# Fitting a nanobody to a MIP18 family-like domain

How do you bind a stretch of beta sheet crowded with carboxylates, with an arginine sitting among them? Charged groups are comfortable in water, so a binder that covers them has to offer something in return. That is the problem posed by our target, a MIP18 family-like domain-containing protein.

Here is the target: MAEITKEQVLKVLERVNDPELRVNIVDLGLVYDVEITEDNNVGIDMTLTYPGCPIGPLIQMQVEAALKSIPGVNQVDVRFVWDPPWTPDRMSERLKKARQMGLI

And here is the starting nanobody: EVQLVESGGGLVQPGGSLTLSCAASGFTISNWRMAWYRQAPGKKRELVANIFETGITNYMKSVKGRFTISRDNAKNSVYLQMNSLRAEDTAVYYCAAAWRLREVDYWGQGTLVTVSS

Predicted starting complex, target first:
């Protein structure tokens, strides 16, 4: 049976967007950590661009659904964390350059 | 002050059983990821089992099927049932609490388990 990898997890999470910014949560730097256990349970520590963001529950649901779509994933645990606080510096280099160039 | 206090360690023959307990004080374990680690002489501390706030459990390969982690949020306690003990299970066992993946926020003092004839 093929092992689930962090790269697979991150690739799948690129499907989940922040609907206000219309950018995926990986490029935004919202995914702080990924753990994949031997039993194919997947743990995610993630954040939002600010605490109390009303779309948090929607993003959590979409993250859970995306991860459950990976063949072999057993259970999924998603936790919002606020320390360190998110800043724009956490965005991917591709996203930062696109913003500087006015493309997004 | 946050404390995790382990109990139940001791000397047991191969094939025997022990139950370790971890009583938490200074915080409520209900939303915390709880774990047992162990450290044998001359070895690095290793994760034995953990239990997430949701009840999801994970075990190291060598203990799966023999050890069971559980939590009792009403008693603010975590347990490790160890069956079919082997000499290689000899170690100091530590209770741990974590909010984040990969980082332990609180450690207990440890309880010694010795499996020997």

Every structure and outcome that follows is computed, with no affinity measurement behind it. Residues are numbered sequentially along each chain, without an antibody numbering scheme.

At the start, the binder's CDR1 faces target Asp45, Asp77 and Arg79. CDR2 reaches from Arg79 across to Thr37 and Asn41, and CDR3 lies over the strands carrying Asp33 and Asp45. We compare each design with the baseline, meaning the best sequence so far.

Design 1. We begin in CDR1 with R33K. Binder Arg33 forms salt bridges with target Asp45 and Asp77 and rests against Arg79, despite their like charge. With R33K, predicted binding comes out far weaker than for the baseline. The variant cannot be placed reliably on the target. Lysine keeps the charge, so I infer that arginine's broad guanidinium group matters for spanning both carboxylates.

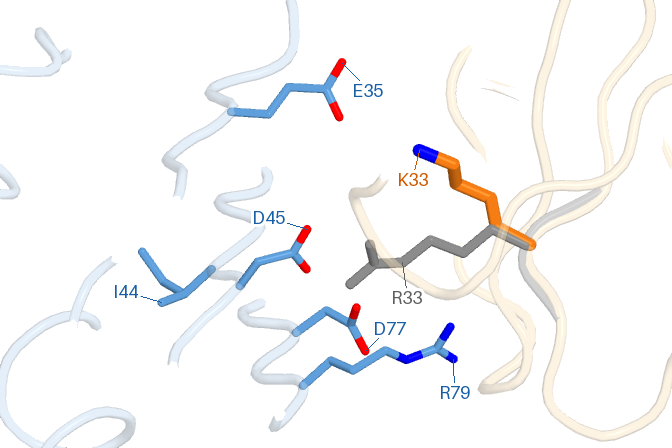
R33K laid onto the earlier pose, with the old side chain gray, the new one orange, and target residues including Asp45, Asp77 and Arg79 blue. Here and below, any dashes link polar atoms that lie close in one sampled model; the text goes by what most predictions agree on, which may be fewer bonds.

Design 2. R33E puts an acid in place of the same arginine, the partner of target Asp45 and Asp77. The computed affinity of this variant, set against the baseline, comes out far behind. No dependable structure emerges, but repulsion between glutamate and the two aspartates is a plausible cause.

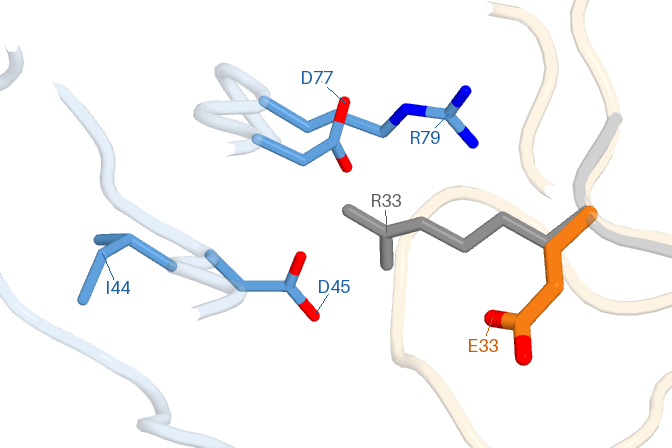
R33E laid onto the earlier pose, beside target Ile44, Asp45, Asp77 and Arg79.

Design 3. Now to CDR3, where Leu101 lies across target Asp33 to Glu35 and Gly43 to Asp45, with a backbone hydrogen bond to Asp45. L101Y gives what is predicted to be a poorer binder than the baseline. Its position on the target is uncertain. Perhaps the longer, rigid tyrosine does not fit the space that leucine fills.

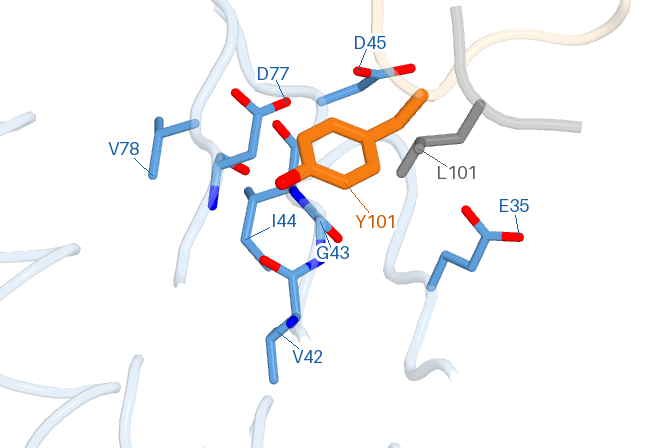
L101Y laid onto the earlier pose, near target Glu35, Gly43, Ile44 and Asp45.

Design 4. E103R reverses the charge of a CDR3 glutamate that has no persistent contact with the target. If this mutation is made, binding is expected to be far better, and it enters the baseline. Arg103 finds no lasting partner in this model either. However, binder Arg100 gains a salt bridge to target Asp33 and contact with Tyr32, while binder Leu101 loses touch with target Val34. A more positive loop probably sits more easily against this acidic surface.

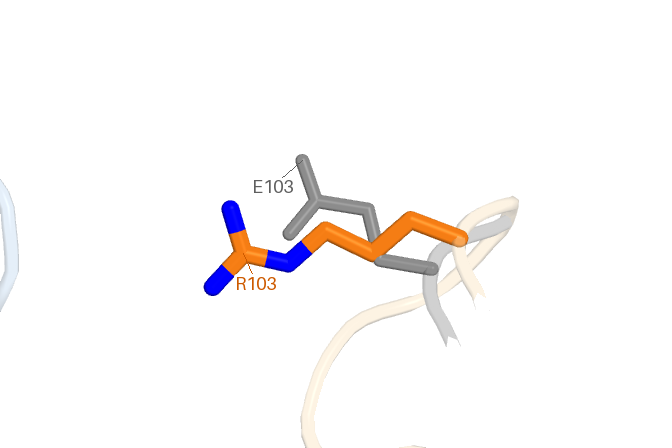
E103R, with no target residue close enough to be drawn.

Design 5. In CDR2 we try E53W. Binder Glu53 forms a salt bridge with target Arg79, though it also lies near the negative Asp77. Our calculations indicate that E53W strongly disfavors complex formation. Tryptophan leans on Arg79 but cannot pair with its charge, and among other losses, binder Arg100 gives up its bridge to target Asp33. Aromatic contact seems a poor exchange for the ion pair.

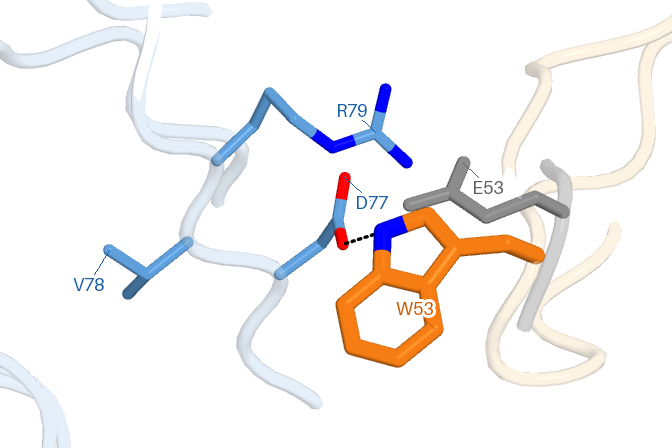
E53W beside target Asp77, Val78 and Arg79.

Design 6. Next door, F52W enlarges a binder ring that touches only target Asp77. With F52W, modelled binding comes out stronger than for the baseline, so we carry it forward with E103R. Tryptophan keeps Asp77 and also reaches target Glu35, Thr37, Asn41, Val42 and Gly43, although binder Arg33 no longer rests on Arg79. Glycine has no side chain, which may leave room for the broad indole to settle against the sheet.

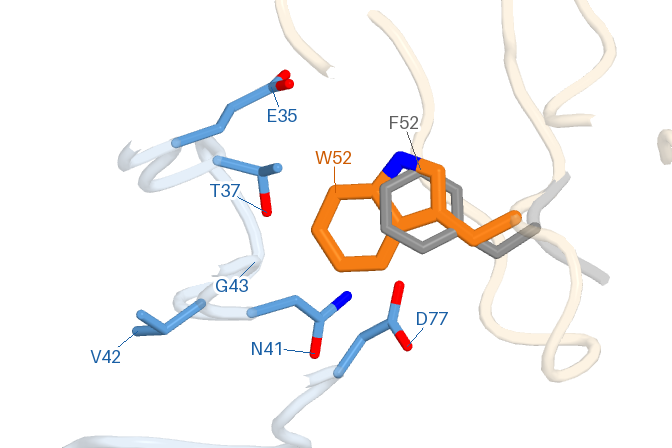
F52W with target Glu35, Thr37, Asn41, Val42, Gly43 and Asp77.

Design 7. L101N swaps the CDR3 leucine for a polar residue of similar size. In the current baseline, that leucine covers target Asp33, Glu35 and Gly43 to Asp45. The variant's predicted affinity falls far behind the baseline's. We have no trustworthy contacts to read, but an amide would likely pay more than a hydrocarbon for leaving water here.

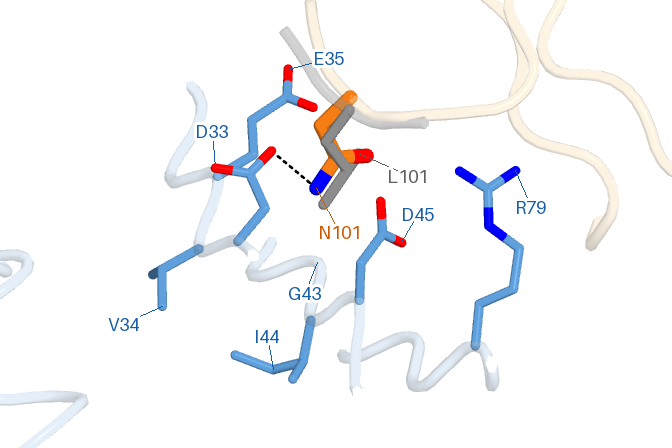
L101N among target Asp33, Glu35, Gly43, Ile44 and Asp45.

Design 8. Consider R100Y, also in CDR3. Binder Arg100 touches target Tyr32 and Val81, pairs with Asp33, and hydrogen bonds to the backbone of Asp83. R100Y yields what is expected to be a much poorer binder than the baseline. Tyrosine retains the Val81 and Asp83 contacts but loses Tyr32 and Asp33, which suggests that the positive charge is a large part of arginine's contribution.

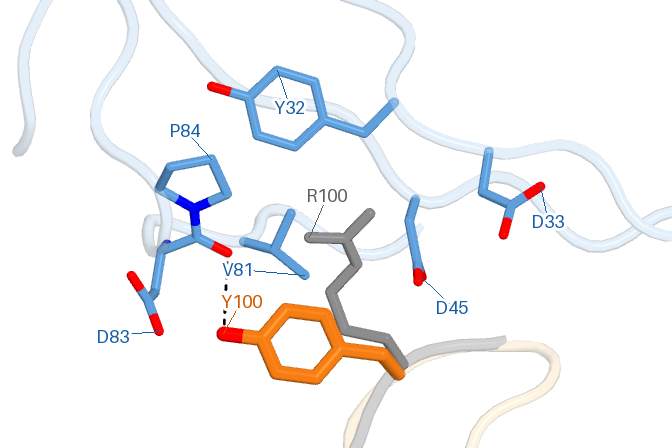
R100Y with target Tyr32, Asp33, Val81 and Asp83.

Design 9. E53R reverses the charge of the binder glutamate that pairs with target Arg79, lies against it, and sits close to Asp77. If E53R is made, binding is predicted to be far poorer. The new arginine does bridge to Asp77, and binder Lys61 picks up contact with target Glu38. But position 53 now sets a positive charge beside Arg79. Taken with the tryptophan result, this points to Arg79 as the more valuable partner.

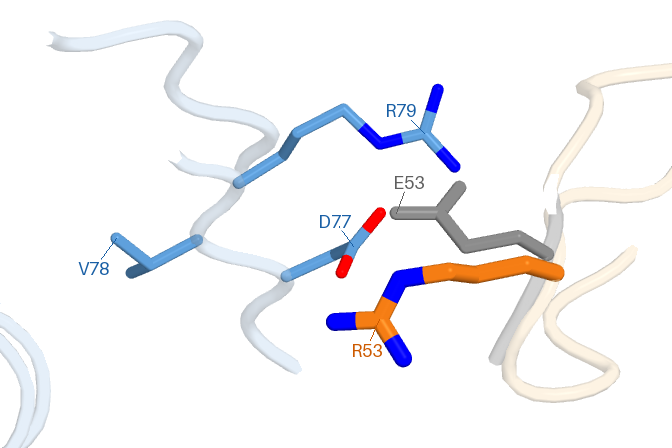
E53R beside target Asp77, Val78 and Arg79.

Design 10. Back in CDR1, N31D changes an asparagine whose only contact is a backbone hydrogen bond to target Arg79. Our calculations indicate that N31D favors complex formation, and it joins E103R+F52W in the baseline. Aspartate makes the same bond, so its own contacts do not explain the gain. Elsewhere, binder Arg33 settles back against Arg79, and binder Tyr59 adds a backbone hydrogen bond to target Asp39. Longer-range attraction to Arg79 may contribute.

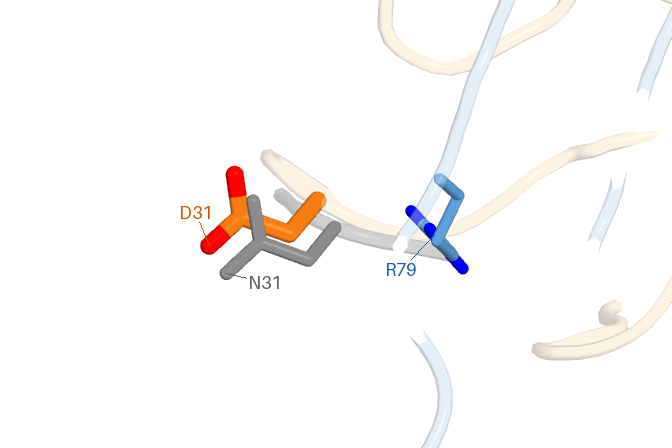
N31D next to target Arg79.

Design 11. R103P puts proline into CDR3, replacing an arginine that now forms a salt bridge with target Asp33. With R103P, computed binding comes out far weaker than for the baseline, and the complex has no well-defined arrangement. Proline both removes the charge and restricts the loop's backbone, and we cannot separate those effects.

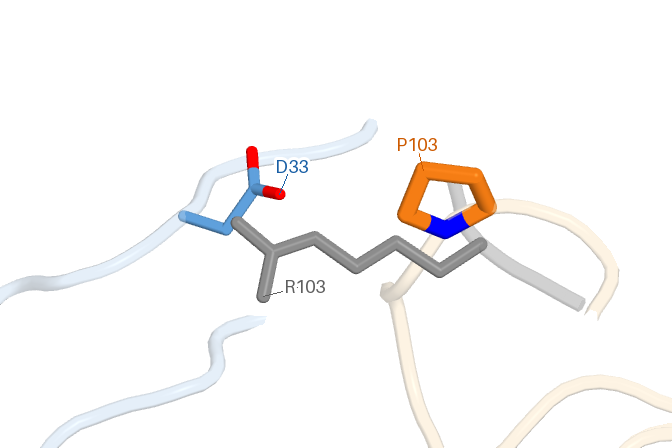
R103P near target Asp33.

Design 12. R33T places a short, neutral side chain where binder Arg33 bridges target Asp45 and Asp77 and lies along Arg79. The modelled affinity of this variant, set against the baseline, comes out far behind. Threonine hydrogen bonds to Arg79, but both salt bridges disappear, as does the one from binder Arg100 to target Asp33. All three replacements suggest that this position needs arginine's charge and shape together.

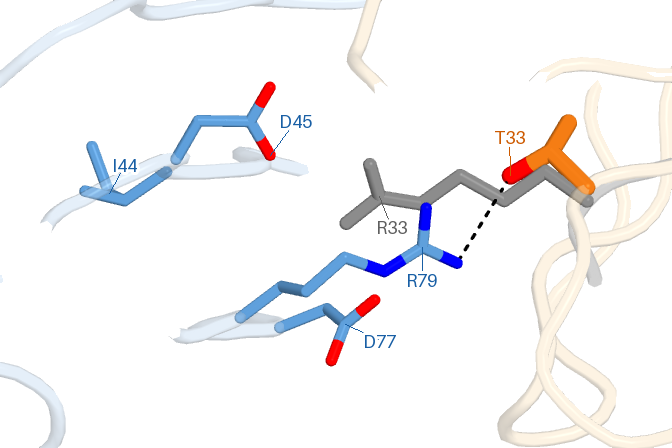
R33T with target Ile44, Asp45, Asp77 and Arg79.

Design 13. In CDR2, binder Asn58 hydrogen bonds to target Thr37 and Asn41 and nestles against the threonine. N58Y makes for a much poorer predicted binder than the baseline. The model leaves its placement unresolved. I suspect that tyrosine is too long to reproduce the small amide's close pair of hydrogen bonds.

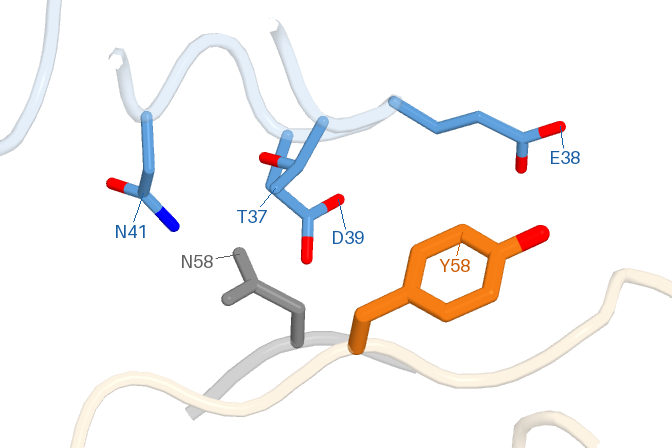
N58Y near target Thr37, Glu38, Asp39 and Asn41.

Design 14. L101N comes up again, now on a baseline that includes N31D. The binder's leucine still covers target Asp33, Glu35 and Gly43 to Asp45. If the mutation is made here, binding is expected to be far poorer. Again there is no reliable bound structure, and the agreement across two backgrounds supports a need for nonpolar packing at this spot.

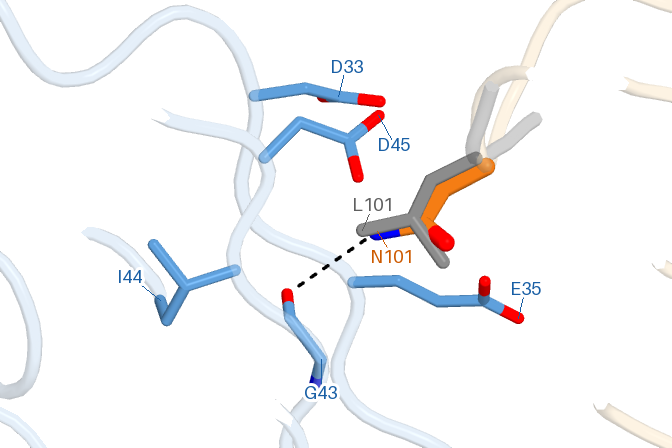
L101N with target Asp33, Glu35, Gly43, Ile44 and Asp45.

Design 15. W52Y tries another aromatic where binder Trp52 covers target Thr37, Asn41, Val42, Gly43 and Asp77. Our calculations indicate that W52Y disfavors complex formation. Tyrosine keeps Gly43 and Asp77 and adds a hydrogen bond to target Glu35, but lets go of the other three residues. Binder Glu53 and Arg102 also lose some packing. The indole's wider coverage appears to be worth more than the added bond.

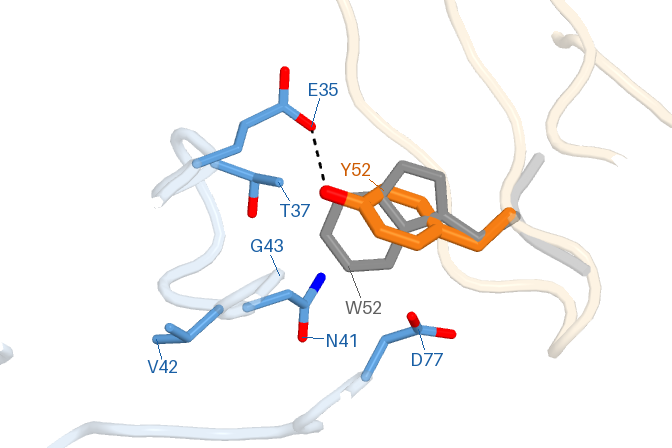
W52Y with target Glu35, Thr37, Asn41, Val42, Gly43 and Asp77.

Design 16. R100Q substitutes a neutral amide for binder Arg100, which now pairs with target Asp33 and Asp45, touches Tyr32 and Val81, and bonds to the Asp83 backbone. With R100Q, predicted binding comes out far weaker than for the baseline. Like tyrosine, glutamine keeps only Val81 and Asp83. Binder Arg103 gains a salt bridge to Asp83, while binder Thr57 and Tyr59 lose their backbone hydrogen bonds to the target. The missing charge is again the likeliest cause.

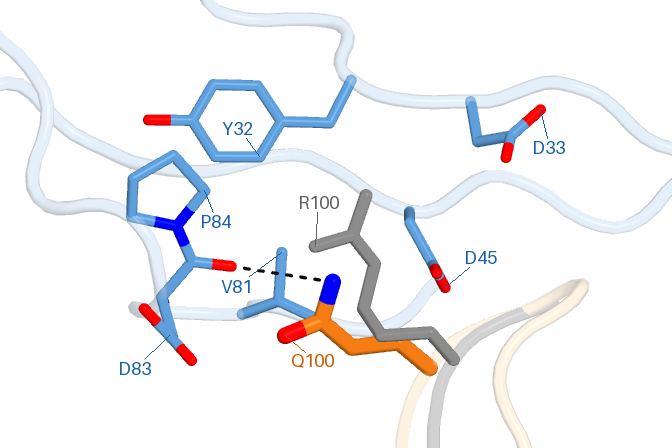
R100Q with target Tyr32, Asp33, Asp45, Val81 and Asp83.

The best design overall is N31D+F52W+E103R, which has a confidently modelled interface and is predicted to bind far better than the start.

Its sequence is: EVQLVESGGGLVQPGGSLTLSCAASGFTISDWRMAWYRQAPGKKRELVANIWETGITNYMKSVKGRFTISRDNAKNSVYLQMNSLRAEDTAVYYCAAAWRLRRVDYWGQGTLVTVSS

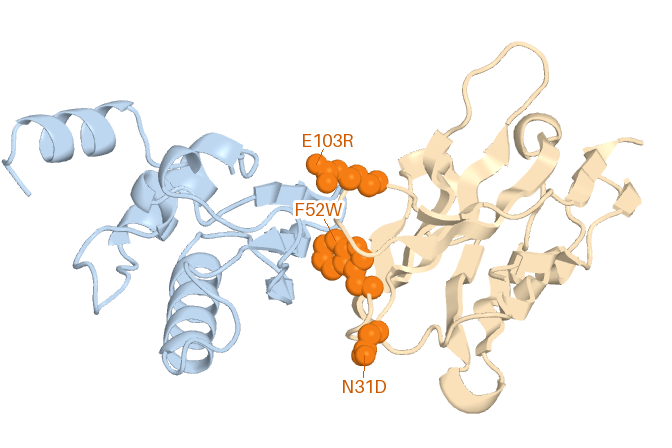
The whole final complex, with the target pale blue, the binder pale orange, and the side chains of N31D+F52W+E103R as orange spheres.

So what does this target want? The predictions favor arginines facing its acids: binder Arg33 across target Asp45 and Asp77, and binder Arg100 across target Asp33 and Asp45. Arginine is also strongly preferred to glutamate at binder position 103, where it joins the untested Arg102 around target Asp33. Near target Arg79 the preference turns negative, with binder Glu53 supplying a salt bridge and Asp31 a second acid nearby.

Between the charges, the predictions favor a close fit against the strands: leucine at binder position 101 and tryptophan at 52, both over target Gly43, and a small asparagine at 58 to bond with target Thr37 and Asn41.

On the binder, they argue against lysine, threonine or glutamate at 33, neutral residues at 100, losing the acid at 53, proline at 103, asparagine at 101, and tyrosine at 52, 58 or 101. Although the site is acidic overall, the favored designs match each charge to its immediate neighbors.